# A nanobody against a GAF domain-containing protein

The starting design is a 113-residue nanobody (VHH) that lies across a helical surface of its target, a GAF domain-containing protein from a Vulcanimicrobiota bacterium. All structures and binding effects reported here come from prediction, not measurement.

Target sequence: MSNAVMRALAQAVDTEAPREERARAAAAIVRDARSYRWVGIYDVGDEEIVAIGHSGATPPMHERFAVEHGLSGEAVRTRATVVASTGSEAIVPILGAESAIVIGTLDVENDRIDAFTGDDLAFLEECAAVLRPLYD

Starting nanobody: DVQLVESGGGLVQPGGSLRLSCAASESISSSELMAWYRQGPGEQRELVAVIDNNGFKIYADSVKGRFTISRDNAKNMVYLLMSNLRPEDTAVYYCNRFFKEPWGQGTQVTVSS

Structure prediction before any mutation:
Amino acid sequence: MSNAVMRALAQAVDTEAPREERARAAAAIVRDARSYRWVGIYDVGDEEIVAIGHSGATPPMHERFAVEHGLSGEAVRTRATVVASTGSEAIVPILGAESAIVIGTLDVENDRIDAFTGDDLAFLEECAAVLRPLYD
Amino acid sequence: DVQLVESGGGLVQPGGSLRLSCAASESISSSELMAWYRQGPGEQRELVAVIDNNGFKIYADSVKGRFTISRDNAKNMVYLLMSNLRPEDTAVYYCNRFFKEPWGQGTQVTVSS
């Protein structure tokens, strides 16, 4: 795993720019680093999860959805990374620095079944930690 | 295979300026991120600057405020304007998509009094 990727990610979220632009650039960095098909970054609110920005050919299937639904809801409830049964999607929670409350998610899709190794998940969890300032 | 040709390097004094150019053999508009890297003697290649398709820019701390990345998708060009150059900026500079193969030959920048 390249320290340069994490430095670029940290700088993207720390740049003085609109939050959506920072999120889009951060998503692109994660996506290009491991050639993922699609990456999205989301806010987790009390009742809804809302897309902030993404990288990939298509917009998010749902820009806004109920906090309890689907794989994202599972990640929020468990405070842990969730991988779809197909292995083609991973949802990584972004935790508040001191509270361990889920404040966002890093959603990653690939175009193969069983696409995420343990090294991929470790990489994505490190990315999620670096993304935290996007929520300040 | 995307081929990348870097140019514009040379010998300059400390405090000087250079503009590096990168010509890509294929359209760069499909590459959301384009970047400049550098490799000093005996060092690993490191990221210097990144630019997305919307003009959002990211810089290494060591060059922030001194370097400016830009891109011209219509001409398939990426640029790095370097100002207030320092001896530690001495390196071979490479342009590429974000951490992709293959690499060009790079362009040498030497900052020496």
């Amino acid at each position: 795993m390249s320290n340069a990727v994490m430095r670029a990610l940290a700088q993207a979220v720390d740049t003085e720019a609109p939050r959506e632009e920072r999120a889009r650039a951060a998503a692109a960095i994660v996506r290009d680093a491991r050639s993922y098909r699609w990456v999205g970054i989301y806010d987790v609110g009390d009742e809804e999860i809302v897309a902030i920005g993404h990288s990939g050919a298509t917009p998010p299937m749902h820009e806004r959805f109920a906090v309890e639904h689907g794989l994202s809801g599972e990640a929020v409830r468990t405070r842990a990374t969730v991988v779809a049964s197909t292995g083609s999607e991973a949802i990584v929670p972004i935790l508040g620095a001191e509270s361990a409350i889920v404040i966002g998610t890093l959603d990653v899709e690939n175009d193969r079944i069983d696409a995420f190794t343990g090294d991929d998940l470790a990489f994505l969890e490190e990315c999620a930690a670096v993304l935290r300032p996007l929520y300040d | 295979d995307v081929q990348l040709v870097e140019s514009g390097g040379g010998l300059v004094q400390p405090g000087g300026s250079l503009r590096l150019s990168c010509a890509a053999s294929e359209s760069i508009s499909s590459s959301e991120l384009m970047a400049w890297y550098r490799q000093g003697p005996g060092e690993q290649r490191e990221l210097v600057a990144v630019i997305d398709n919307n003009g959002f820019k990211i810089y290494a701390d060591s060059v922030k405020g001194r370097f400016t990345i830009s891109r011209d998708n219509a001409k398939n060009m990426v640029y790095l304007l370097m100002s207030n150059l320092r001896p530690e900026d001495t390196a071979v500079y490479y342009c590429n998509r974000f951490f992709k193969e293959p690499w060009g030959q790079g362009t040498q920048v030497t900052v020496s009094s």

Numbering runs sequentially along each chain, without an antibody scheme. Residues belong to the binder unless marked as the target's.

In CDR1, Glu32 hydrogen-bonds to target Ser55, while Leu33 rests against target Ala28, Ile29 and Asp32. In CDR2, Asp52 forms a salt bridge with target Arg24, Phe56 covers a patch around target Thr15, Ala17 and Ala25, and Ile58 meets target Gln11 and Ala12. In CDR3, Phe98 and Phe99 cover helical surface including target Ala4, Val5, Ala8 and Ala33, and Lys100 hydrogen-bonds to target Ser35 and the target Asp32 backbone.

## The CDR2 edge

The interface after p.Lys57Leu + p.Tyr59Phe is predicted to be less stable than that of the starting design. Old and new side chains alike only graze the target, position 57 at its Thr15 and position 59 at its Gln11. The contacts do not explain the loss, and the starting design remains the running best.

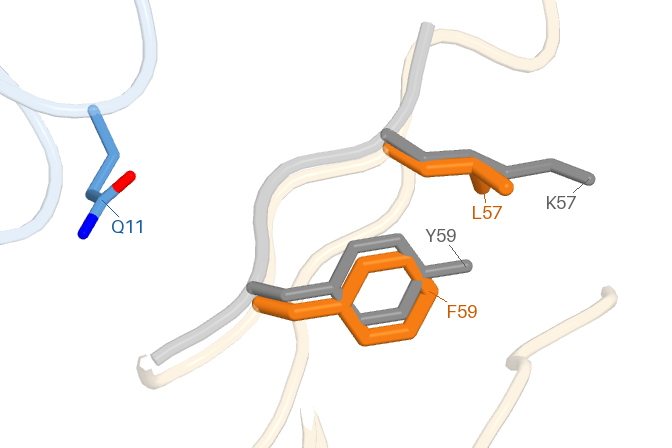
The p.Lys57Leu + p.Tyr59Phe changes near target Gln11, with old side chains gray, new ones orange and target residues blue. These views use one predicted model apiece and draw its polar contacts as dashes; a bond that most other predictions lack is treated as absent in the text.

Compared with the running best, the binder carrying p.Asn54Trp + p.Phe56Arg shows a large predicted loss of affinity. The candidate cannot be placed reliably on the target. Asn54 only brushes target Arg24, whereas Phe56 covers a broad, partly nonpolar patch, so a charged arginine there is a plausible liability.

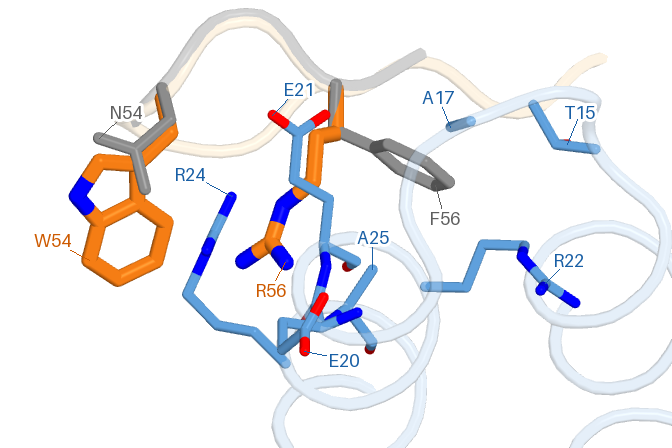
The p.Asn54Trp + p.Phe56Arg changes, laid onto the earlier pose, near target Thr15, Ala17, Glu21, Arg24 and Ala25.

The pair p.Asn54Glu + p.Phe56Leu is predicted to reduce affinity. Glu54 finds no lasting partner, although target Arg24 is nearby. Leu56 merely skims target Thr15, Ala17, Glu21 and Ala25, suggesting that this patch needs the breadth of a ring as well as nonpolar character.

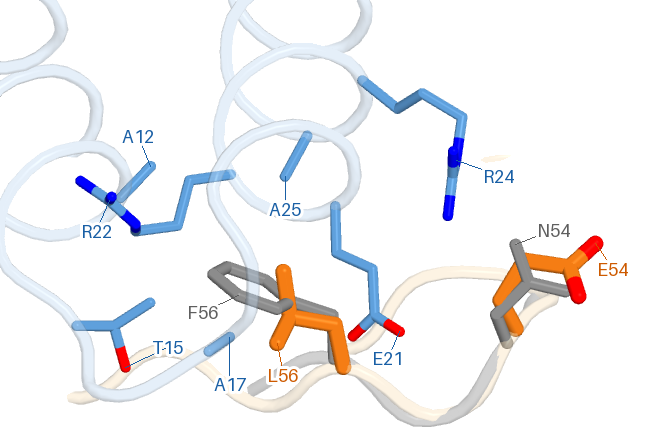
The p.Asn54Glu + p.Phe56Leu changes near target Thr15, Ala17, Glu21, Arg24 and Ala25.

## The helical face and its flanks

As a variant of the running best, p.Glu32Asn + p.Asp52Phe is expected to be a much weaker binder. No dependable pose emerges. The changes remove both the glutamate that reaches target Ser55 and the aspartate that pairs with target Arg24, and their effects cannot be separated.

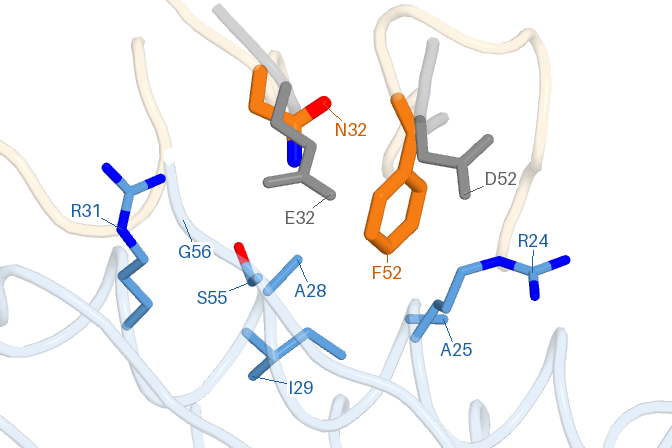
The p.Glu32Asn + p.Asp52Phe changes near target Arg24, Ala28, Arg31 and Ser55.

After p.Asn54Ser + p.Phe99Trp, the modelled interface is far less stable. The binding position is again uncertain. Phe99 lies against target Ala4 and Val5, where a bulkier indole may fit poorly, though a contribution from Ser54 cannot be excluded.

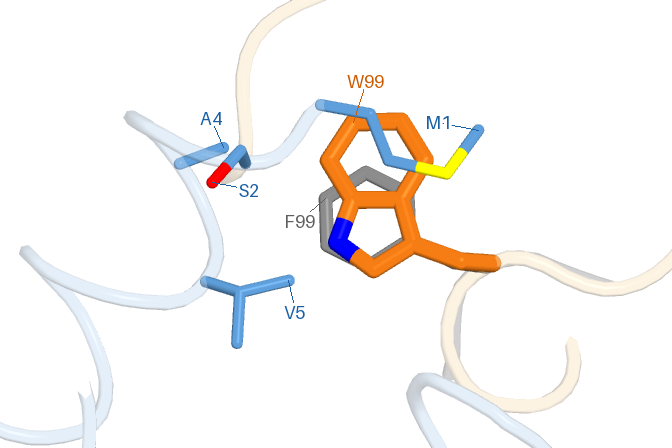
The p.Phe99Trp change near target Met1, Ser2, Ala4 and Val5.

Relative to the running best, p.Ser29Phe + p.Asp52Phe + p.Asn54Trp brings a predicted gain in affinity. Phe52 trades the salt bridge for nonpolar contact with target Ala25, Ala28 and Ile29. Trp54 lies along target Arg24, Ala25 and Ala28 and hydrogen-bonds to target Glu21. Alanines leave room for large rings to approach a helix, which may explain the fit. Position 29 makes no lasting contact before or after.

Elsewhere, Phe98 gains a backbone hydrogen bond and Lys100 a salt bridge, both with target Asp32, while Leu33 loses target Ala28 and Phe56 loses target Arg22. Phe52 and Trp54 each appeared earlier in a poorly scoring candidate, so the accompanying changes evidently matter. All three changes enter the running best.

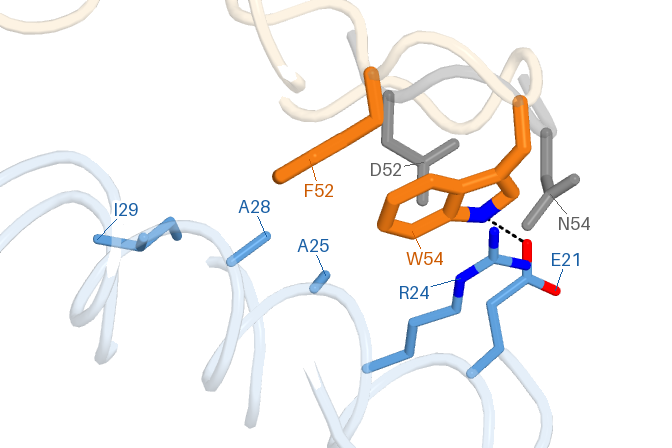
The p.Asp52Phe + p.Asn54Trp changes near target Glu21, Arg24, Ala25, Ala28 and Ile29.

## Around target Ile29 and Asp32

The combination p.Leu33Arg + p.Phe98Tyr + p.Phe99Glu is predicted to reduce affinity sharply. It yields no trustworthy pose. The original side chains cover largely nonpolar surface, including target Ala4, Val5, Ala8 and Ile29, where burying two charges and a hydroxyl would probably be costly.

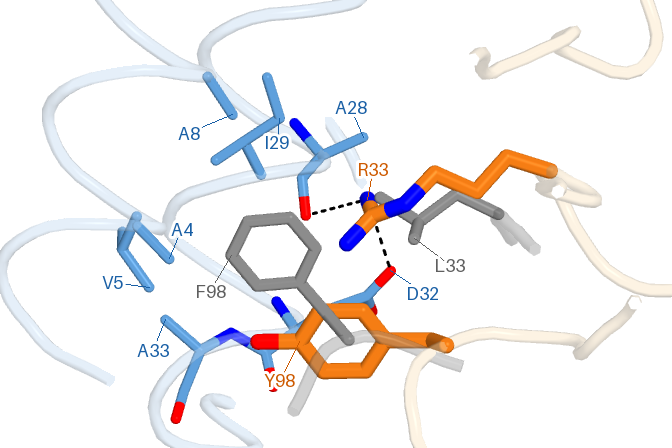
The p.Leu33Arg + p.Phe98Tyr changes near target Val5, Ala8, Ile29, Asp32 and Ala33.

The p.Glu32Gln + p.Ile58Ser candidate is expected to bind more weakly than the running best. Glu32 now forms a salt bridge with target Arg31 and touches target Ala28; neutral Gln32 keeps only the hydrogen bond to target Ser55. The small Ser58 retains target Gln11 but loses target Ala12. Phe56 gains some contact, but Leu33 leaves target Ile29, Phe98 leaves target Asp32, and framework Asp61 approaches the like-charged target Asp14.

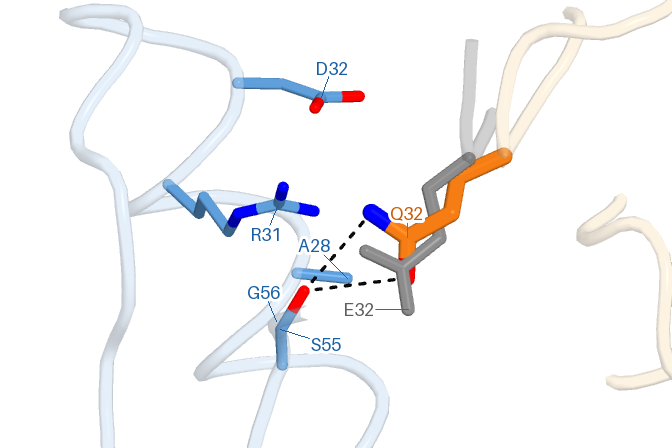
The p.Glu32Gln change near target Ala28, Arg31 and Ser55.

The interface after p.Glu32Asp + p.Leu33Ile + p.Phe98Tyr is predicted to be much less stable. The shorter aspartate keeps the salt bridge to target Arg31 but loses target Ala28 and Ser55, suggesting that reach matters alongside charge. Ile33 adds target Ala28, while Tyr98 gives up target Val5 and Ala33. Lys100 also loses its salt bridge to target Asp32.

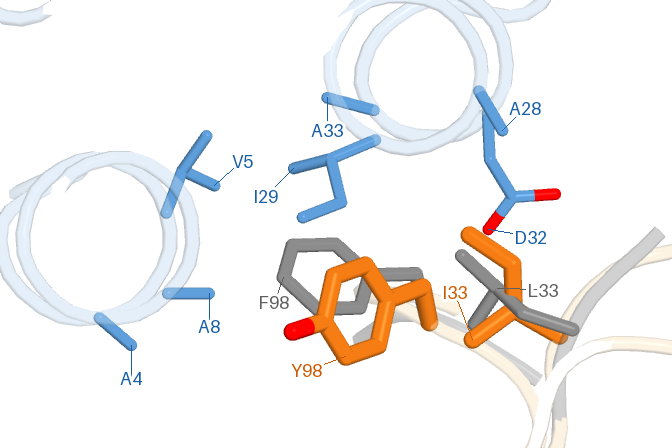
The p.Leu33Ile + p.Phe98Tyr changes near target Val5, Ala28, Ile29, Asp32 and Ala33.

Against the running best, the binder carrying p.Phe98Ile + p.Phe99Tyr shows higher computed affinity. Ile98 keeps target Val5, Ala33 and the backbone hydrogen bond to target Asp32, but covers less than the phenylalanine, losing target Ala8 and Ile29. Tyr99 meets target Ala4 just as Phe99 does. The contacts offer no clear reason for the gain. Both changes are carried forward.

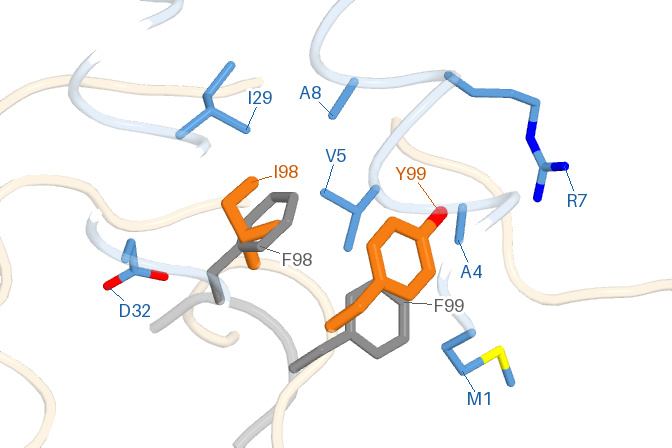
The p.Phe98Ile + p.Phe99Tyr changes near target Ala4, Val5, Ala8, Ile29 and Asp32.

## CDR1 and the neighbouring loops

For p.Glu32Asn + p.Trp54Gly + p.Lys100Ser, the prediction is a steep drop in affinity. The candidate has no well-defined pose. Each loop gives up a long side chain with polar partners: Glu32 with target Arg31 and Ser55, Trp54 with target Glu21, and Lys100 with target Asp32 and Ser35. Glycine also removes the broad indole surface.

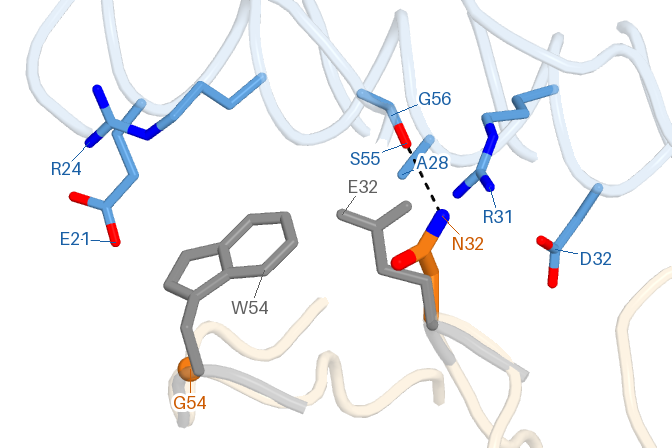
The p.Glu32Asn + p.Trp54Gly changes near target Glu21, Arg24, Ala28, Arg31 and Ser55.

As a variant of the running best, p.Glu32Gly + p.Arg97Ala is a weaker predicted binder. Gly32 keeps none of the glutamate's contacts, while position 97 only brushes target Asp32 in either form. Ser31 gains a hydrogen bond to target Asp32 and Trp54 settles against target Glu21, apparently without making up the difference.

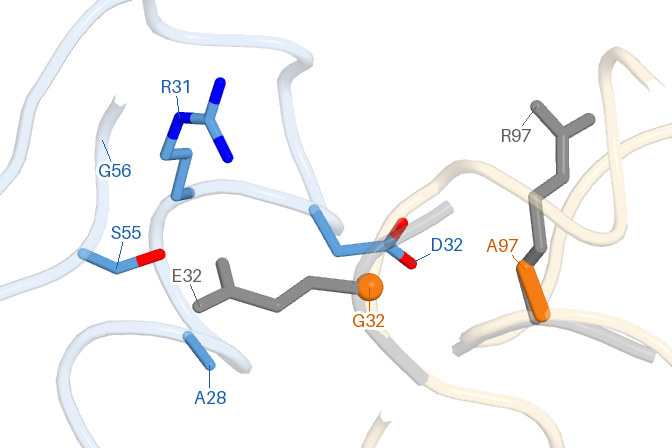
The p.Glu32Gly + p.Arg97Ala changes near target Ala28, Arg31, Asp32 and Ser55.

With p.Leu33Ile + p.Arg97Pro, the modelled interface is less stable. Ile33 again adds target Ala28, Ser31 bonds to target Asp32, and position 97 stays marginal. However, Ile98 loses its backbone hydrogen bond to target Asp32 and Lys100 its bond to target Ser35. Proline restricts the backbone and may distort CDR3, although it is not tested alone.

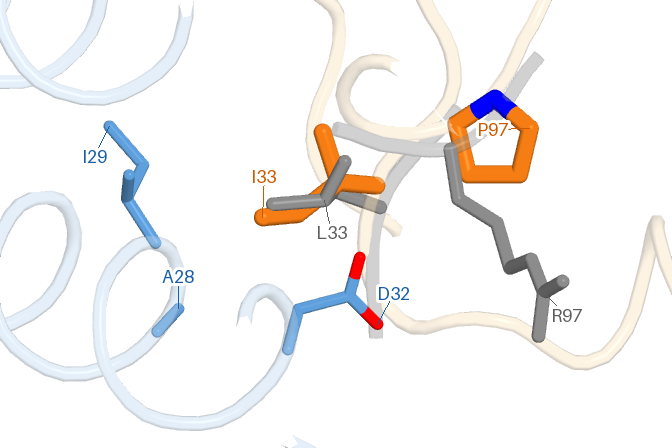
The p.Leu33Ile + p.Arg97Pro changes near target Ala28, Ile29 and Asp32.

Compared with the running best, p.Glu32Leu + p.Phe56Leu brings a large predicted loss of affinity. Leu32 touches target Ala28 and Arg31 but can form neither the salt bridge nor the hydrogen bond. Leu56 keeps only target Glu21, echoing its earlier poor coverage, and Leu33 loses target Asp32.

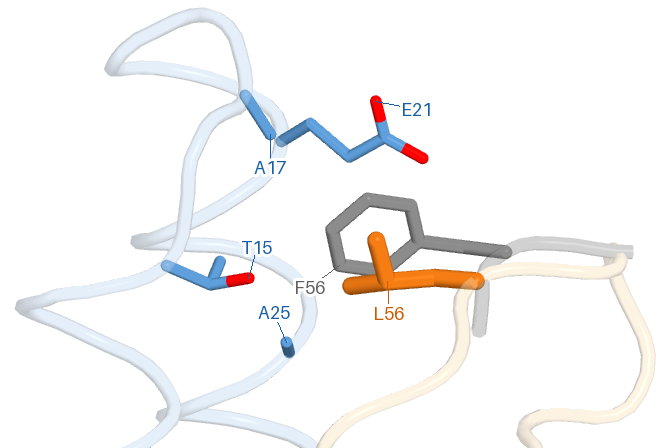
The p.Phe56Leu change near target Thr15, Ala17, Glu21 and Ala25.

## Along the two target helices

The pair p.Asn53Ser + p.Ile58Tyr is predicted to enhance affinity. Position 53 has no lasting target contact in either form. Tyr58 keeps target Gln11 and Ala12, extends to target Thr15 and hydrogen-bonds to the backbone of target Ala8. A ring tipped with a hydroxyl suits this mixed surface and is the likelier source of the gain. Both changes join the running best.

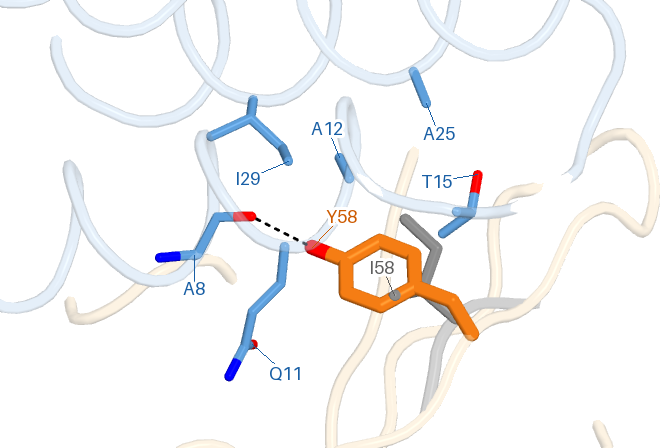
The p.Ile58Tyr change near target Ala8, Gln11, Ala12 and Thr15.

The p.Glu32Tyr + p.Ile98Leu + p.Tyr99Ala candidate is expected to bind far more weakly than the running best. Its placement is unresolved. The changes remove the acid facing target Arg31, reshape the side chain beside target Ala8 and Ala33, and delete the ring over target Ala4 and Val5. Any of these could contribute.

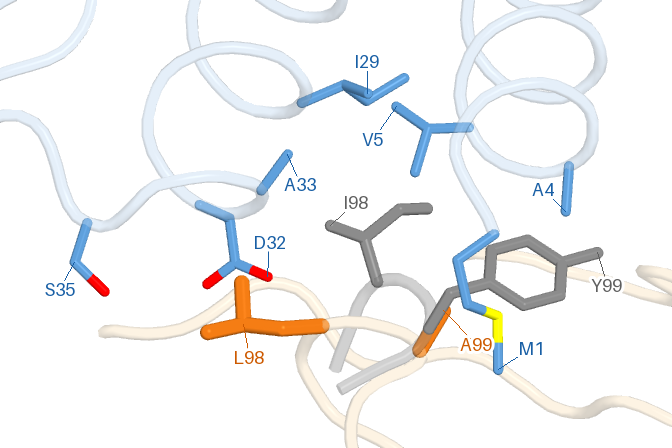
The p.Ile98Leu + p.Tyr99Ala changes, laid onto the earlier pose, near target Ala4, Val5, Asp32 and Ala33.

The interface after p.Ser31Pro + p.Phe52Ser is predicted to be far less stable. Pro31 lacks the hydrogen bond that Ser31 now makes to target Asp32, and Ser52 loses target Ala25, Ala28 and Ile29. Trp54 also loses target Glu21 and Ala28, and Phe56 loses target Thr15, suggesting that the CDR2 rings support one another.

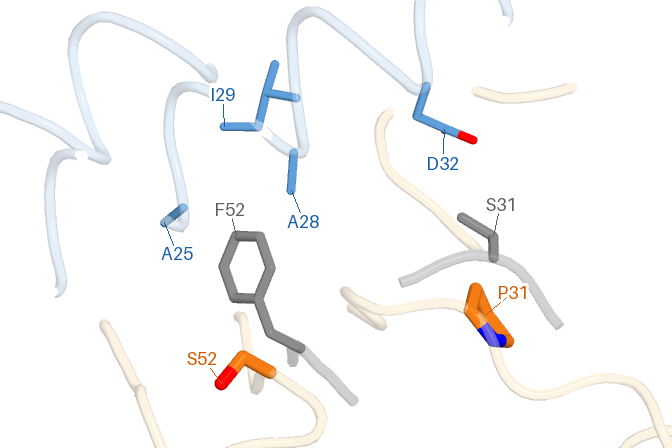
The p.Ser31Pro + p.Phe52Ser changes near target Ala25, Ala28, Ile29 and Asp32.

## The interface as a whole

The best design overall carries p.Ser29Phe + p.Asp52Phe + p.Asn53Ser + p.Asn54Trp + p.Ile58Tyr + p.Phe98Ile + p.Phe99Tyr. It is predicted to bind far better than the starting design, with a confidently modelled interface.

Final nanobody: DVQLVESGGGLVQPGGSLRLSCAASESIFSSELMAWYRQGPGEQRELVAVIFSWGFKYYADSVKGRFTISRDNAKNMVYLLMSNLRPEDTAVYYCNRIYKEPWGQGTQVTVSS

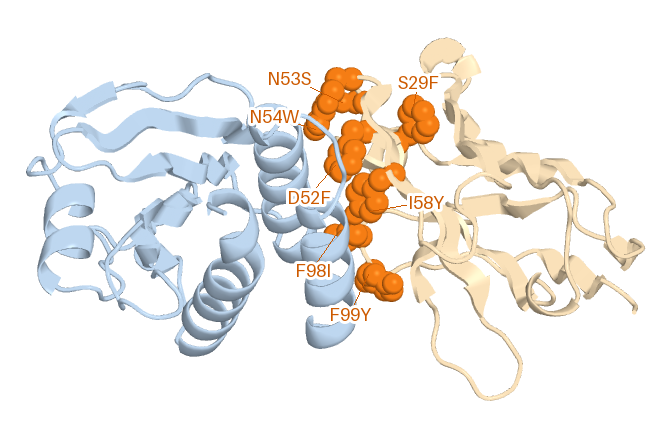
The final complex, with the target pale blue, the binder pale orange and side chains that differ from the start as orange spheres.

The predictions favor an aromatic CDR2 spread over the target's alanine-rich surface: Phe52 at target Ala25, Ala28 and Ile29, Trp54 beside it with a hydrogen bond to target Glu21, Phe56 over target Thr15 and Ala17, and Tyr58 reaching the target Ala8 backbone. Leu33, framework Leu47, Ile98 and Tyr99 extend the cover across target Ile29, Ala8, Ala33, Ala4 and Val5.

Among the polar positions, they favor a long acid, Glu32, spanning target Arg31 and Ser55. Ser31, the Ile98 backbone and Lys100 supply hydrogen bonds around target Asp32 and Ser35.

Because every candidate combines changes, the cautions are inferences. The predictions argue against shortening or neutralizing Glu32, shrinking the CDR2 rings, placing charges at 33, 56 or 99, and putting proline at 31 or 97. Extra bulk is also doubtful in CDR3, where Tyr98 and Trp99 appear only in candidates predicted to bind much more weakly.